# Reading side-chain swaps in a minibinder against a restriction-modification specificity protein

The target is a bacterial protein containing a type I restriction-modification DNA specificity domain, and the sequence here may be just one domain of it. The site is mostly helical, with aromatic, aliphatic and polar side chains and a few loop residues.

Target sequence: MGEVCDYKSGVWAQADPEGIPVLRSTDFLPDGSLSYGTAIRLALNEKQLRKSILQPGGILLERSGGGPNKPVGRVAYFQGQGTYCFGNFITCLRVSRADVEPKFLFYYLFHFHISGRTEPLQTQTTNIRNLRFNEYLAITIPLPPLEEQKRIVAHLQEVQEKIKALKEAQDQTEEKLKRLEQAILNKAFRGEL

The binder is a 63-residue minibinder with two helices, which starts out without a reliable placement on the target.

Starting sequence: MSEEDFEEFLDDWKSVLKSQLREIGMSLEFALELAKRSGGVSEEEIRELEEALRQVKELLRSI

Backbone model:
Amino acid sequence: MGEVCDYKSGVWAQADPEGIPVLRSTDFLPDGSLSYGTAIRLALNEKQLRKSILQPGGILLERSGGGPNKPVGRVAYFQGQGTYCFGNFITCLRVSRADVEPKFLFYYLFHFHISGRTEPLQTQTTNIRNLRFNEYLAITIPLPPLEEQKRIVAHLQEVQEKIKALKEAQDQTEEKLKRLEQAILNKAFRGEL
Amino acid sequence: MSEEDFEEFLDDWKSVLKSQLREIGMSLEFALELAKRSGGVSEEEIRELEEALRQVKELLRSI
């Protein structure tokens, strides 16, 4: 992990409605995308802006936060248009090798987290979790040839879109399932089965 | 990076996706069985459940 990307810590400043939008873990969506319109605006000075300005292909890592039942280590992929920075509980990972597709690394790290494999890489105080970043940087990343990485990315995106559509269809039938279950129970109760 | 580590990553990813699809499929099969036994649901509702289940099975074969 540490051999394939650079990393930078985020920033924090006073809120300012005319300030720079700053992405935080509250802007992370469940599918690994970002909610850009909800970003808090902060009064960043020039040094903070240069430190934390995002470019397409950055991977935002939730390094601190969470809670007793909410492990840190979530990742989100930055593809935003315009000027965005990121907060001090976030680390931005940036691929530093030409033979690594940023979206491939994102998919691997996203899966690594949702599989529960980041939970042993963190400590917890009473109110907050912290990722053991040196152990996170030691994660072994599978790196096939670049063209294979791109093919895998395209395939994973296609499959995820289909699963999302099926999940939405299942959610739409949830009311029907409740009605069916109730109708069966009512018939069994009356002896009509 | 070994080929074995890469194959393990792919197998794990495919297994997670297949598990999600199997759970959706089992829910749909259960709903379809209840609908057929009850006799109280429309043919259109049954067709909708059958189509969703067909799509789950097709996707499972493709991954």
């Amino acid at each position: 992990m540490g051999e394939v990307c650079d990393y930078k810590s985020g920033v924090w400043a006073q809120a300012d409605p005319e300030g720079i939008p700053v992405l935080r873990s509250t802007d992370f969506l469940p599918d690994g995308s970002l909610s850009y319109g909800t970003a808090i605006r902060l009064a960043l000075n020039e040094k903070q802006l240069r430190k934390s300005i995002l470019q397409p292909g950055g991977i935002l890592l939730e390094r601190s936060g969470g809670g007793p039942n909410k492990p840190v280590g979530r990742v989100a992929y930055f593809q935003g248009q315009g000027t965005y920075c990121f907060g001090n509980f976030i680390t931005c990972l940036r691929v530093s090798r030409a033979d690594v597709e940023p979206k491939f690394l994102f998919y691997y790290l996203f899966h690594f987290h949702i599989s529960g494999r980041t939970e042993p890489l963190q400590t917890q105080t009473t109110n907050i979790r912290n990722l053991r970043f040196n152990e996170y940087l030691a994660i072994t990343i599978p790196l096939p040839p670049l063209e294979e990485q791109k093919r895998i990315v395209a395939h994973l995106q296609e499959v995820q879109e289909k699963i999302k559509a099926l999940k939405e269809a299942q959610d739409q039938t949830e009311e029907k399932l409740k009605r069916l279950e109730q109708a069966i129970l009512n018939k069994a109760f009356r002896g009509e089965l | 990076m070994s080929e074995e580590d890469f194959e393990e990553f792919l197998d794990d990813w495919k297994s997670v996706l297949k598990s999600q699809l199997r759970e959706i499929g089992m829910s749909l099969e259960f709903a379809l069985e209840l609908a057929k036994r009850s006799g109280g649901v429309s043919e259109e509702e049954i067709r909708e459940l059958e189509e969703a289940l067909r799509q789950v099975k097709e996707l499972l074969r493709s991954i």

All structures here are modeled, so every effect on binding is a prediction and none is a measurement. Each variant is made from, and compared with, the best design so far, called the reference.

## 1. E45D

Swapping the binder's E45 for aspartate leaves predicted binding about the same. The swap shortens a side chain on helix 2 while keeping its negative charge. Neither version settles convincingly on the target, so there are no dependable contacts to compare. The starting design remains the reference.

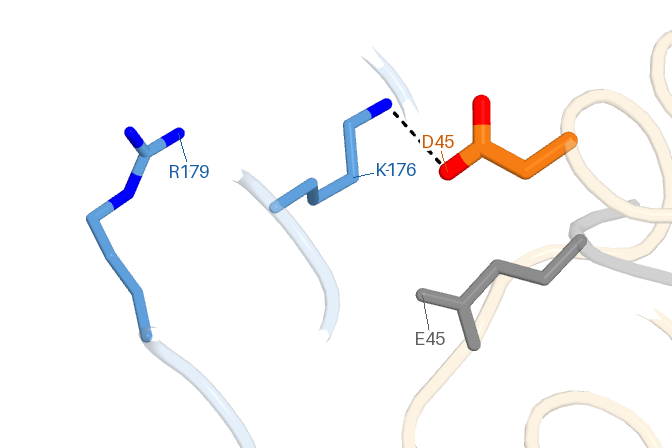
E45D is shown with the old side chain in gray, the new one in orange, and target residues K176 and R179 in blue. Only one of the repeated predictions is pictured each time, with dashes for its possible hydrogen bonds; the discussion ignores those that don't recur across predictions.

## 2. V16Y

With V16Y on helix 1, the design is expected to be a much stronger binder. It now takes up a well-defined position, with Y16 lying against the target's F110 and I114. Tyrosine reaches farther than valine and offers a broad ring, which probably lets it cover this hydrophobic patch and anchor the helix. This variant becomes the reference.

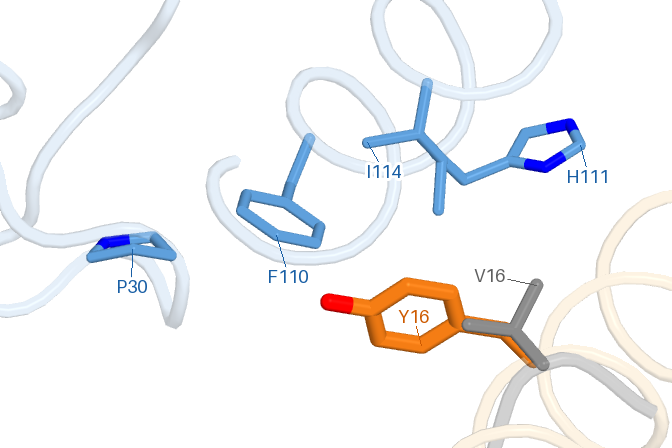
V16Y is shown with target residues P30, F110, H111 and I114.

## 3. F9L

The predicted effect of F9L, also on helix 1, is strongly negative. In the reference, the binder's F9 nestles among the target's F104, Y107, Y108 and H111. With leucine there, the binder can no longer be placed reliably. Leucine is still hydrophobic, so this aromatic cluster seems to need the size and flat face of a ring. F9 stays.

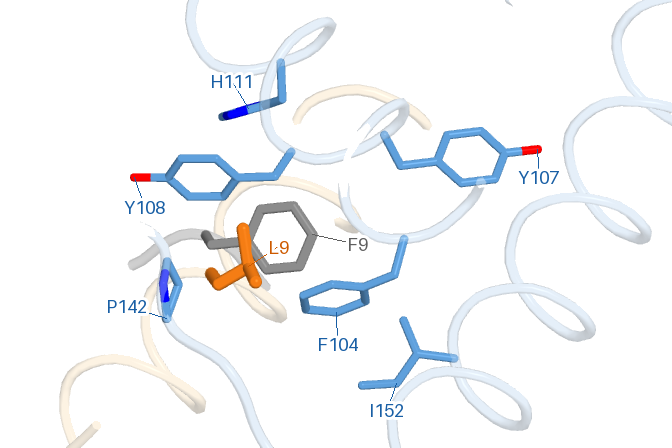
F9L is shown with target residues including F104, Y107, Y108 and H111.

## 4. S38F

S38F, in the loop between the binder's helices, makes little difference to predicted binding. Serine only grazes the target's L180, whereas phenylalanine rests on I184, and the binder's S27 gains a hydrogen bond to target Q170. New contacts do not always add up to a better design, and the swap is not kept.

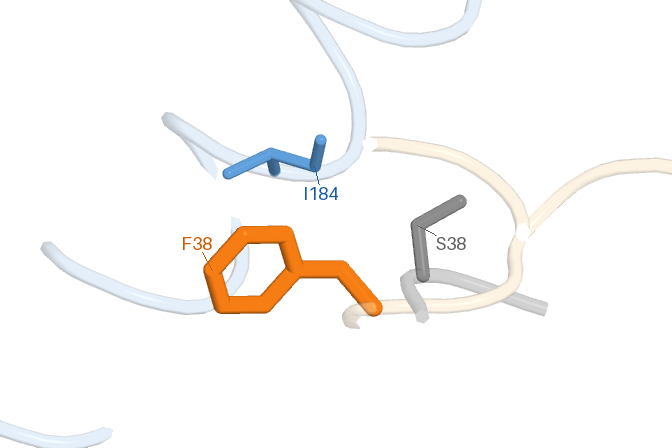
S38F is shown with target residue I184, with the old binder laid onto the new pose.

## 5. L21N

The L21N variant is predicted to bind far more weakly. L21, on helix 1, sits against the target's I163, and with asparagine in its place the binder loses its defined position. A likely reason is that a polar amide makes a poor partner for isoleucine. Asparagine also favors helices less than leucine does. The reference keeps L21.

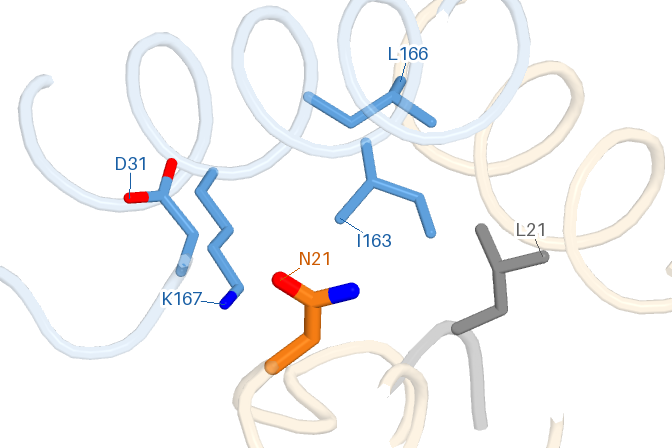
L21N is shown with target residues D31, I163, L166 and K167, with the variant laid onto the earlier design's pose.

## 6. L10T

L10T on helix 1 has a large negative predicted effect. Both side chains touch the target's I152. Elsewhere, binder S27 gains a hydrogen bond to target Q170, while binder W13 loses contact with target Q160. These changes do not readily explain so large a drop. Threonine is smaller, more polar and branched near the backbone, so it may cover I152 less well or unsettle the helix. L10 is retained.

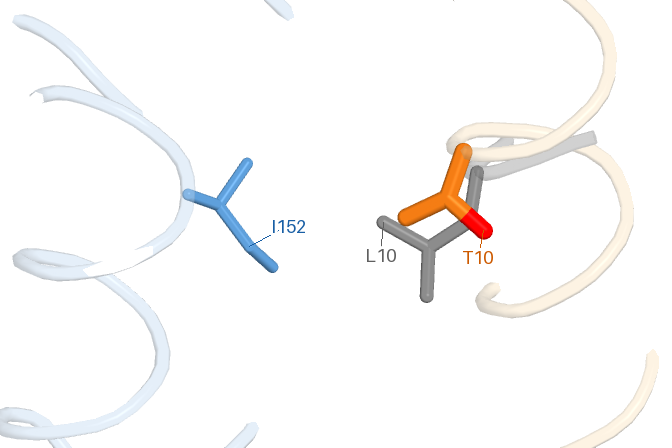
L10T is shown with target residue I152.

## 7. W13M

With W13M on helix 1, the binder is predicted to bind more tightly. Tryptophan donates a hydrogen bond to the backbone of target Y107 and lies against Y107, F110, H111, L156 and Q160. Methionine gives up the hydrogen bond and the Q160 contact but keeps the rest, and the binder's E8 gains a salt bridge with target R117.

A slimmer, flexible side chain may let the helix seat itself more comfortably, which would explain how a design can improve while losing a hydrogen bond. The reference now carries V16Y and W13M.

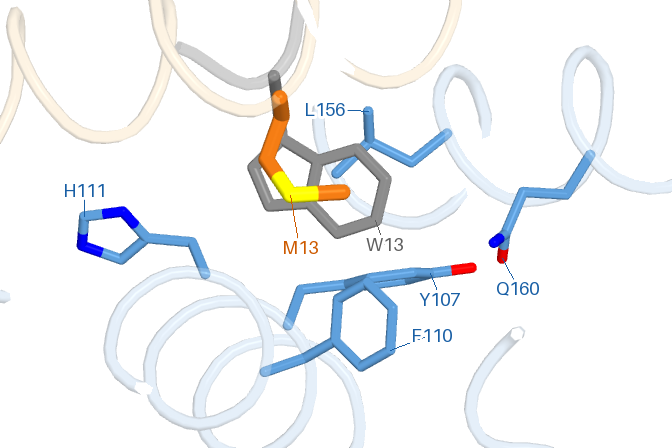
W13M is shown with target residues Y107, F110, H111, L156 and Q160.

## 8. S38N

The predicted effect of S38N is neutral. This loop residue trades contact with the target's L180 for contact with I184, and the binder's A31 comes to rest on target L177. Neither an aromatic ring nor a polar amide has mattered much at position 38, suggesting that it lies at a tolerant edge of the interface. The reference is unchanged.

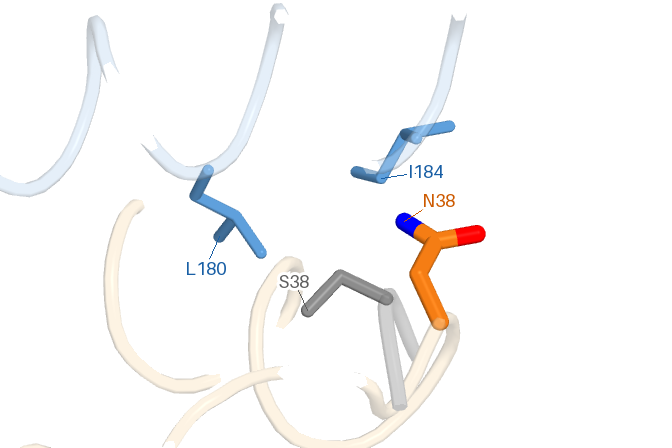
S38N is shown with target residues L180 and I184.

## 9. F9L, L17F and V41F

Combining F9L and L17F on helix 1 with V41F in the loop gives what is expected to be a much weaker binder. L9 still meets target F104, Y108 and H111 but misses Y107. F17 adds target L156 and Q160 to the V159 and I163 that leucine already reaches. F41 leans on target K176, L177 and L180, where valine only brushes the latter two.

Elsewhere, binder F6 exchanges target P142 for E148, binder M13 loses target Y107, and the salt bridge from binder E8 to target R117 breaks. F9L is a plausible culprit given variant 3, but the two new phenylalanines cannot be judged separately. None of the swaps is kept.

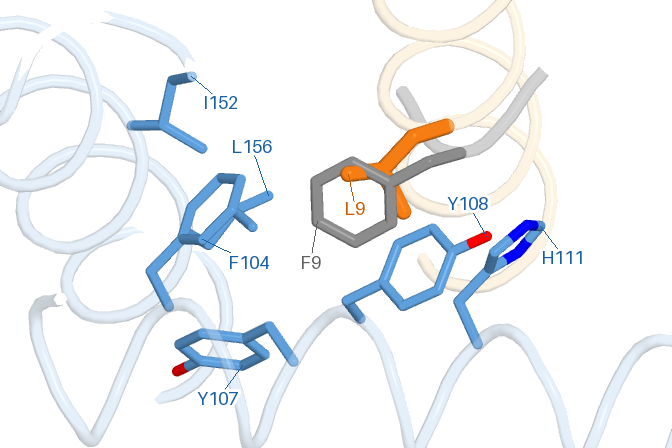
F9L is shown with target residues F104, Y107, Y108, H111, I152 and L156.

## 10. F6L

F6L, near the start of helix 1, leaves predicted binding essentially unchanged. Leucine keeps phenylalanine's contacts with target F104, P142 and P144, losing only I152. The same chemical change is very costly at position 9, so position 6 apparently depends much less on a ring. The reference retains F6.

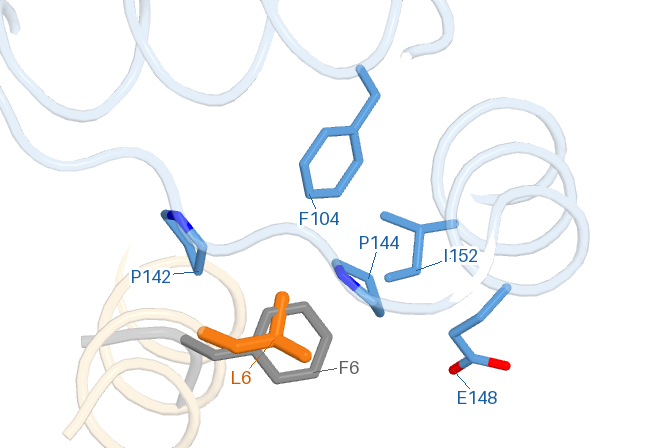
F6L is shown with target residues F104, P142, P144, E148 and I152.

## 11. D12E, V56I and I63L

The variant with D12E, V56I and I63L is predicted to bind about as well as the reference. On helix 1, E12 preserves the hydrogen bond and packing with target H111 and adds a salt bridge to R117. I56 on helix 2 still meets target L166, and L63 at the chain's end still meets target V159. Binder M13 loses contact with target Y107. Each swap conserves its side chain's character, which fits the neutral result, and none is carried forward.

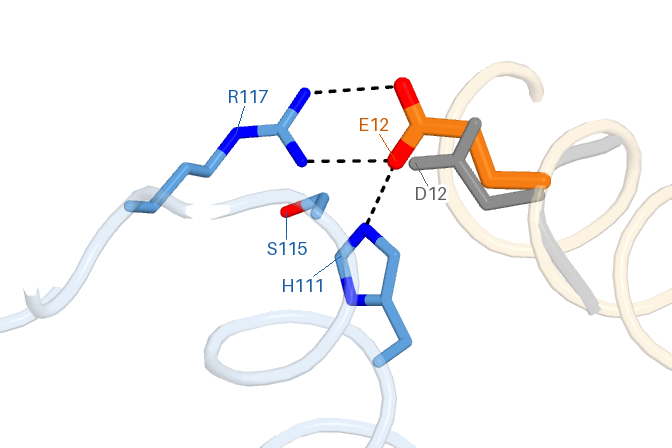
D12E is shown with target residues H111, S115 and R117.

## 12. S27A, A31D and S38N

Together, S27A and A31D on helix 1 and S38N in the loop have a positive predicted effect. A27 stays against target Q170 but cannot make serine's hydrogen bond. D31 now hydrogen-bonds to Q170 instead, and it presses against target T173 and L177, which alanine hardly reaches. N38 only skims target L180 and I184, whereas serine rests on L180.

S38N alone is neutral in variant 8, so the gain plausibly comes from the rearrangement around Q170, though no single swap can take the credit. All three enter the reference.

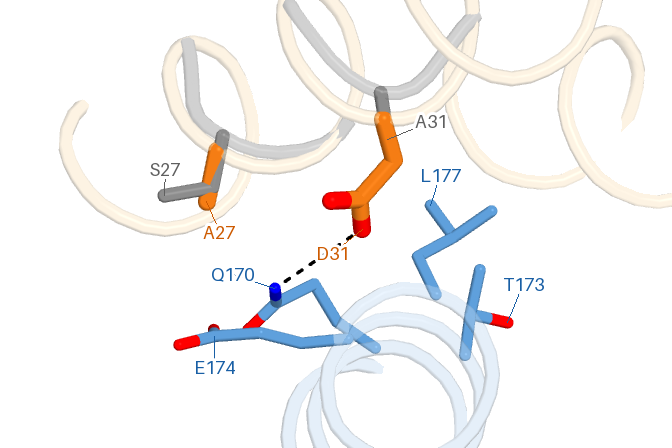
A31D and S27A are shown with target residues Q170, T173, E174 and L177.

## 13. E4L, F9L and V56T

With E4L, F9L and V56T, the design is predicted to bind much more weakly. Position 4 on helix 1 makes no lasting target contact in either form. L9 keeps only Y108 from the target's aromatic cluster, and T56 on helix 2 scarcely reaches target L166, which valine sits against.

Binder Y16 gains contact with target H111, but binder D12 loses both its hydrogen bond and its packing there, and binder E8 no longer lies against target R117. F9L is again suspect, although the other swaps may contribute. The reference stands.

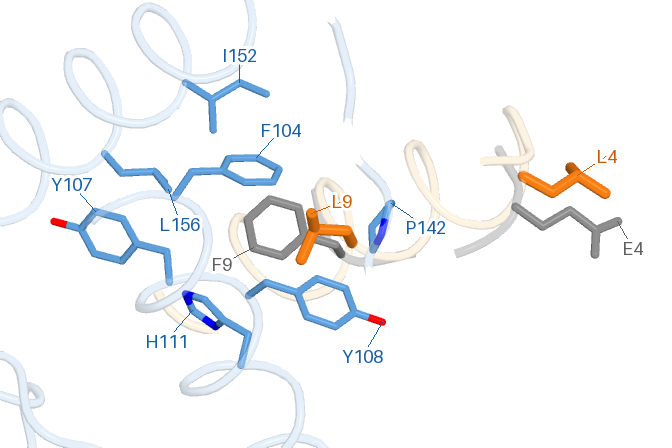
F9L and E4L are shown with target residues including F104, Y107, Y108 and H111.

## 14. F9L

F9L alone, made on the present reference, is expected to give a far weaker binder. Leucine touches target Y108 and H111 but loses F104 and Y107. Binder E8 loses its packing and salt bridge with target R117, and binder L10 parts from target I152. A new contact between binder M1 and target T140 does not compensate. The ring seems to position its neighbors as well as fill its own pocket, even in this improved design. F9 stays.

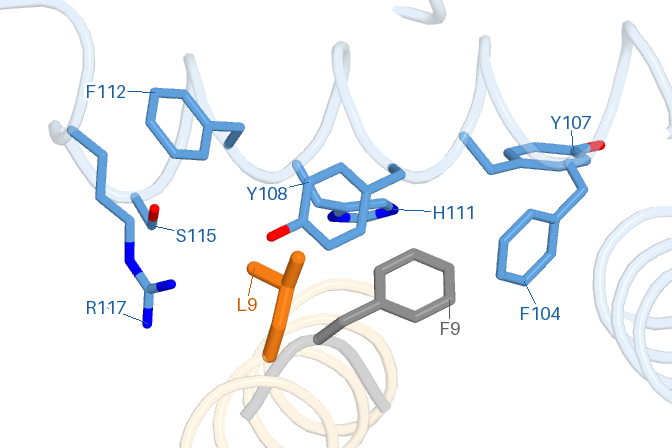
F9L is shown with target residues including F104, Y107, Y108, H111 and R117.

## 15. I24R

The predicted effect of I24R on helix 1 is strongly negative. Isoleucine lies against target L166 and K167. Arginine keeps K167 and forms a salt bridge with target E174, but loses L166. Binder M1 gains target T140 and I141, and binder N38 settles on target I184. Meanwhile, binder E8 lets go of target R117, and binder L17 loses target I163.

The new salt bridge probably cannot repay the loss of compact hydrophobic packing in the middle of the interface. The swap is not kept.

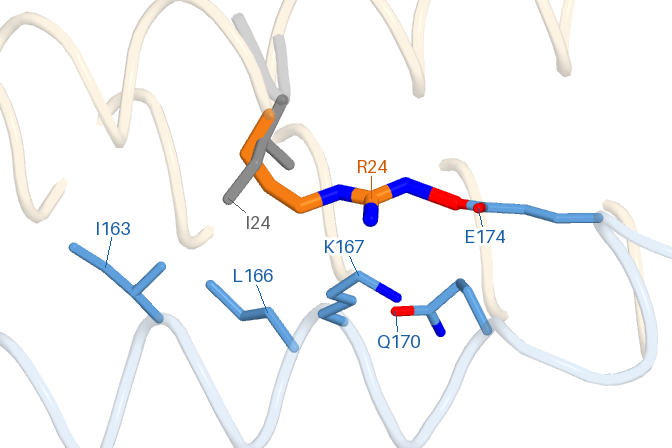
I24R is shown with target residues I163, L166, K167, Q170 and E174.

## The resulting design

The best design is variant 12, which carries W13M, V16Y, S27A, A31D and S38N. It is predicted to bind far more tightly than the start, and its interface is modeled with confidence.

Final sequence: MSEEDFEEFLDDMKSYLKSQLREIGMALEFDLELAKRNGGVSEEEIRELEEALRQVKELLRSI

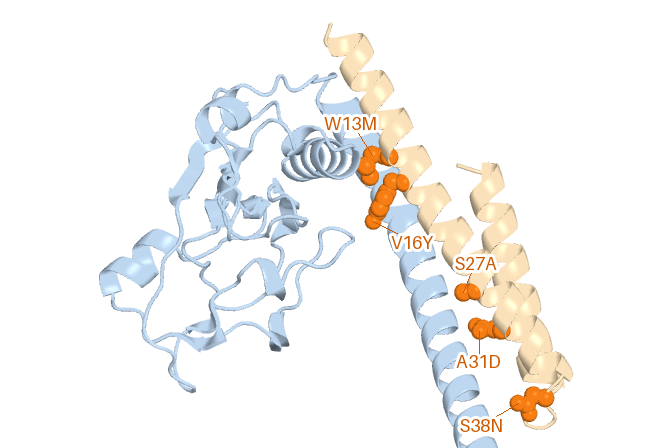
The final complex is shown with the target in pale blue, the binder in pale orange, and side chains that differ from the start as orange spheres.

## What this target wants from a binder

The predictions favor a long helix anchored in the target's aromatic patch. Binder position 9 does best with phenylalanine among target F104, Y107, Y108 and H111, and position 16 with tyrosine against target F110 and I114. Between them, methionine is preferred to tryptophan at position 13. Binder L10, L21 and I24 extend this hydrophobic face to target I152, I163 and L166, respectively.

Polar contacts flank that face. In the final model, the binder's acidic E8 and D12 pair with target R117, and its D31 hydrogen-bonds to target Q170, although their individual contributions are not isolated. Binder position 6 accepts leucine, and position 38 tolerates quite different side chains.

The predictions argue against replacing the ring at position 9 with leucine, and against the polar or charged swaps tried at positions 10, 21 and 24, even when one offers a new salt bridge.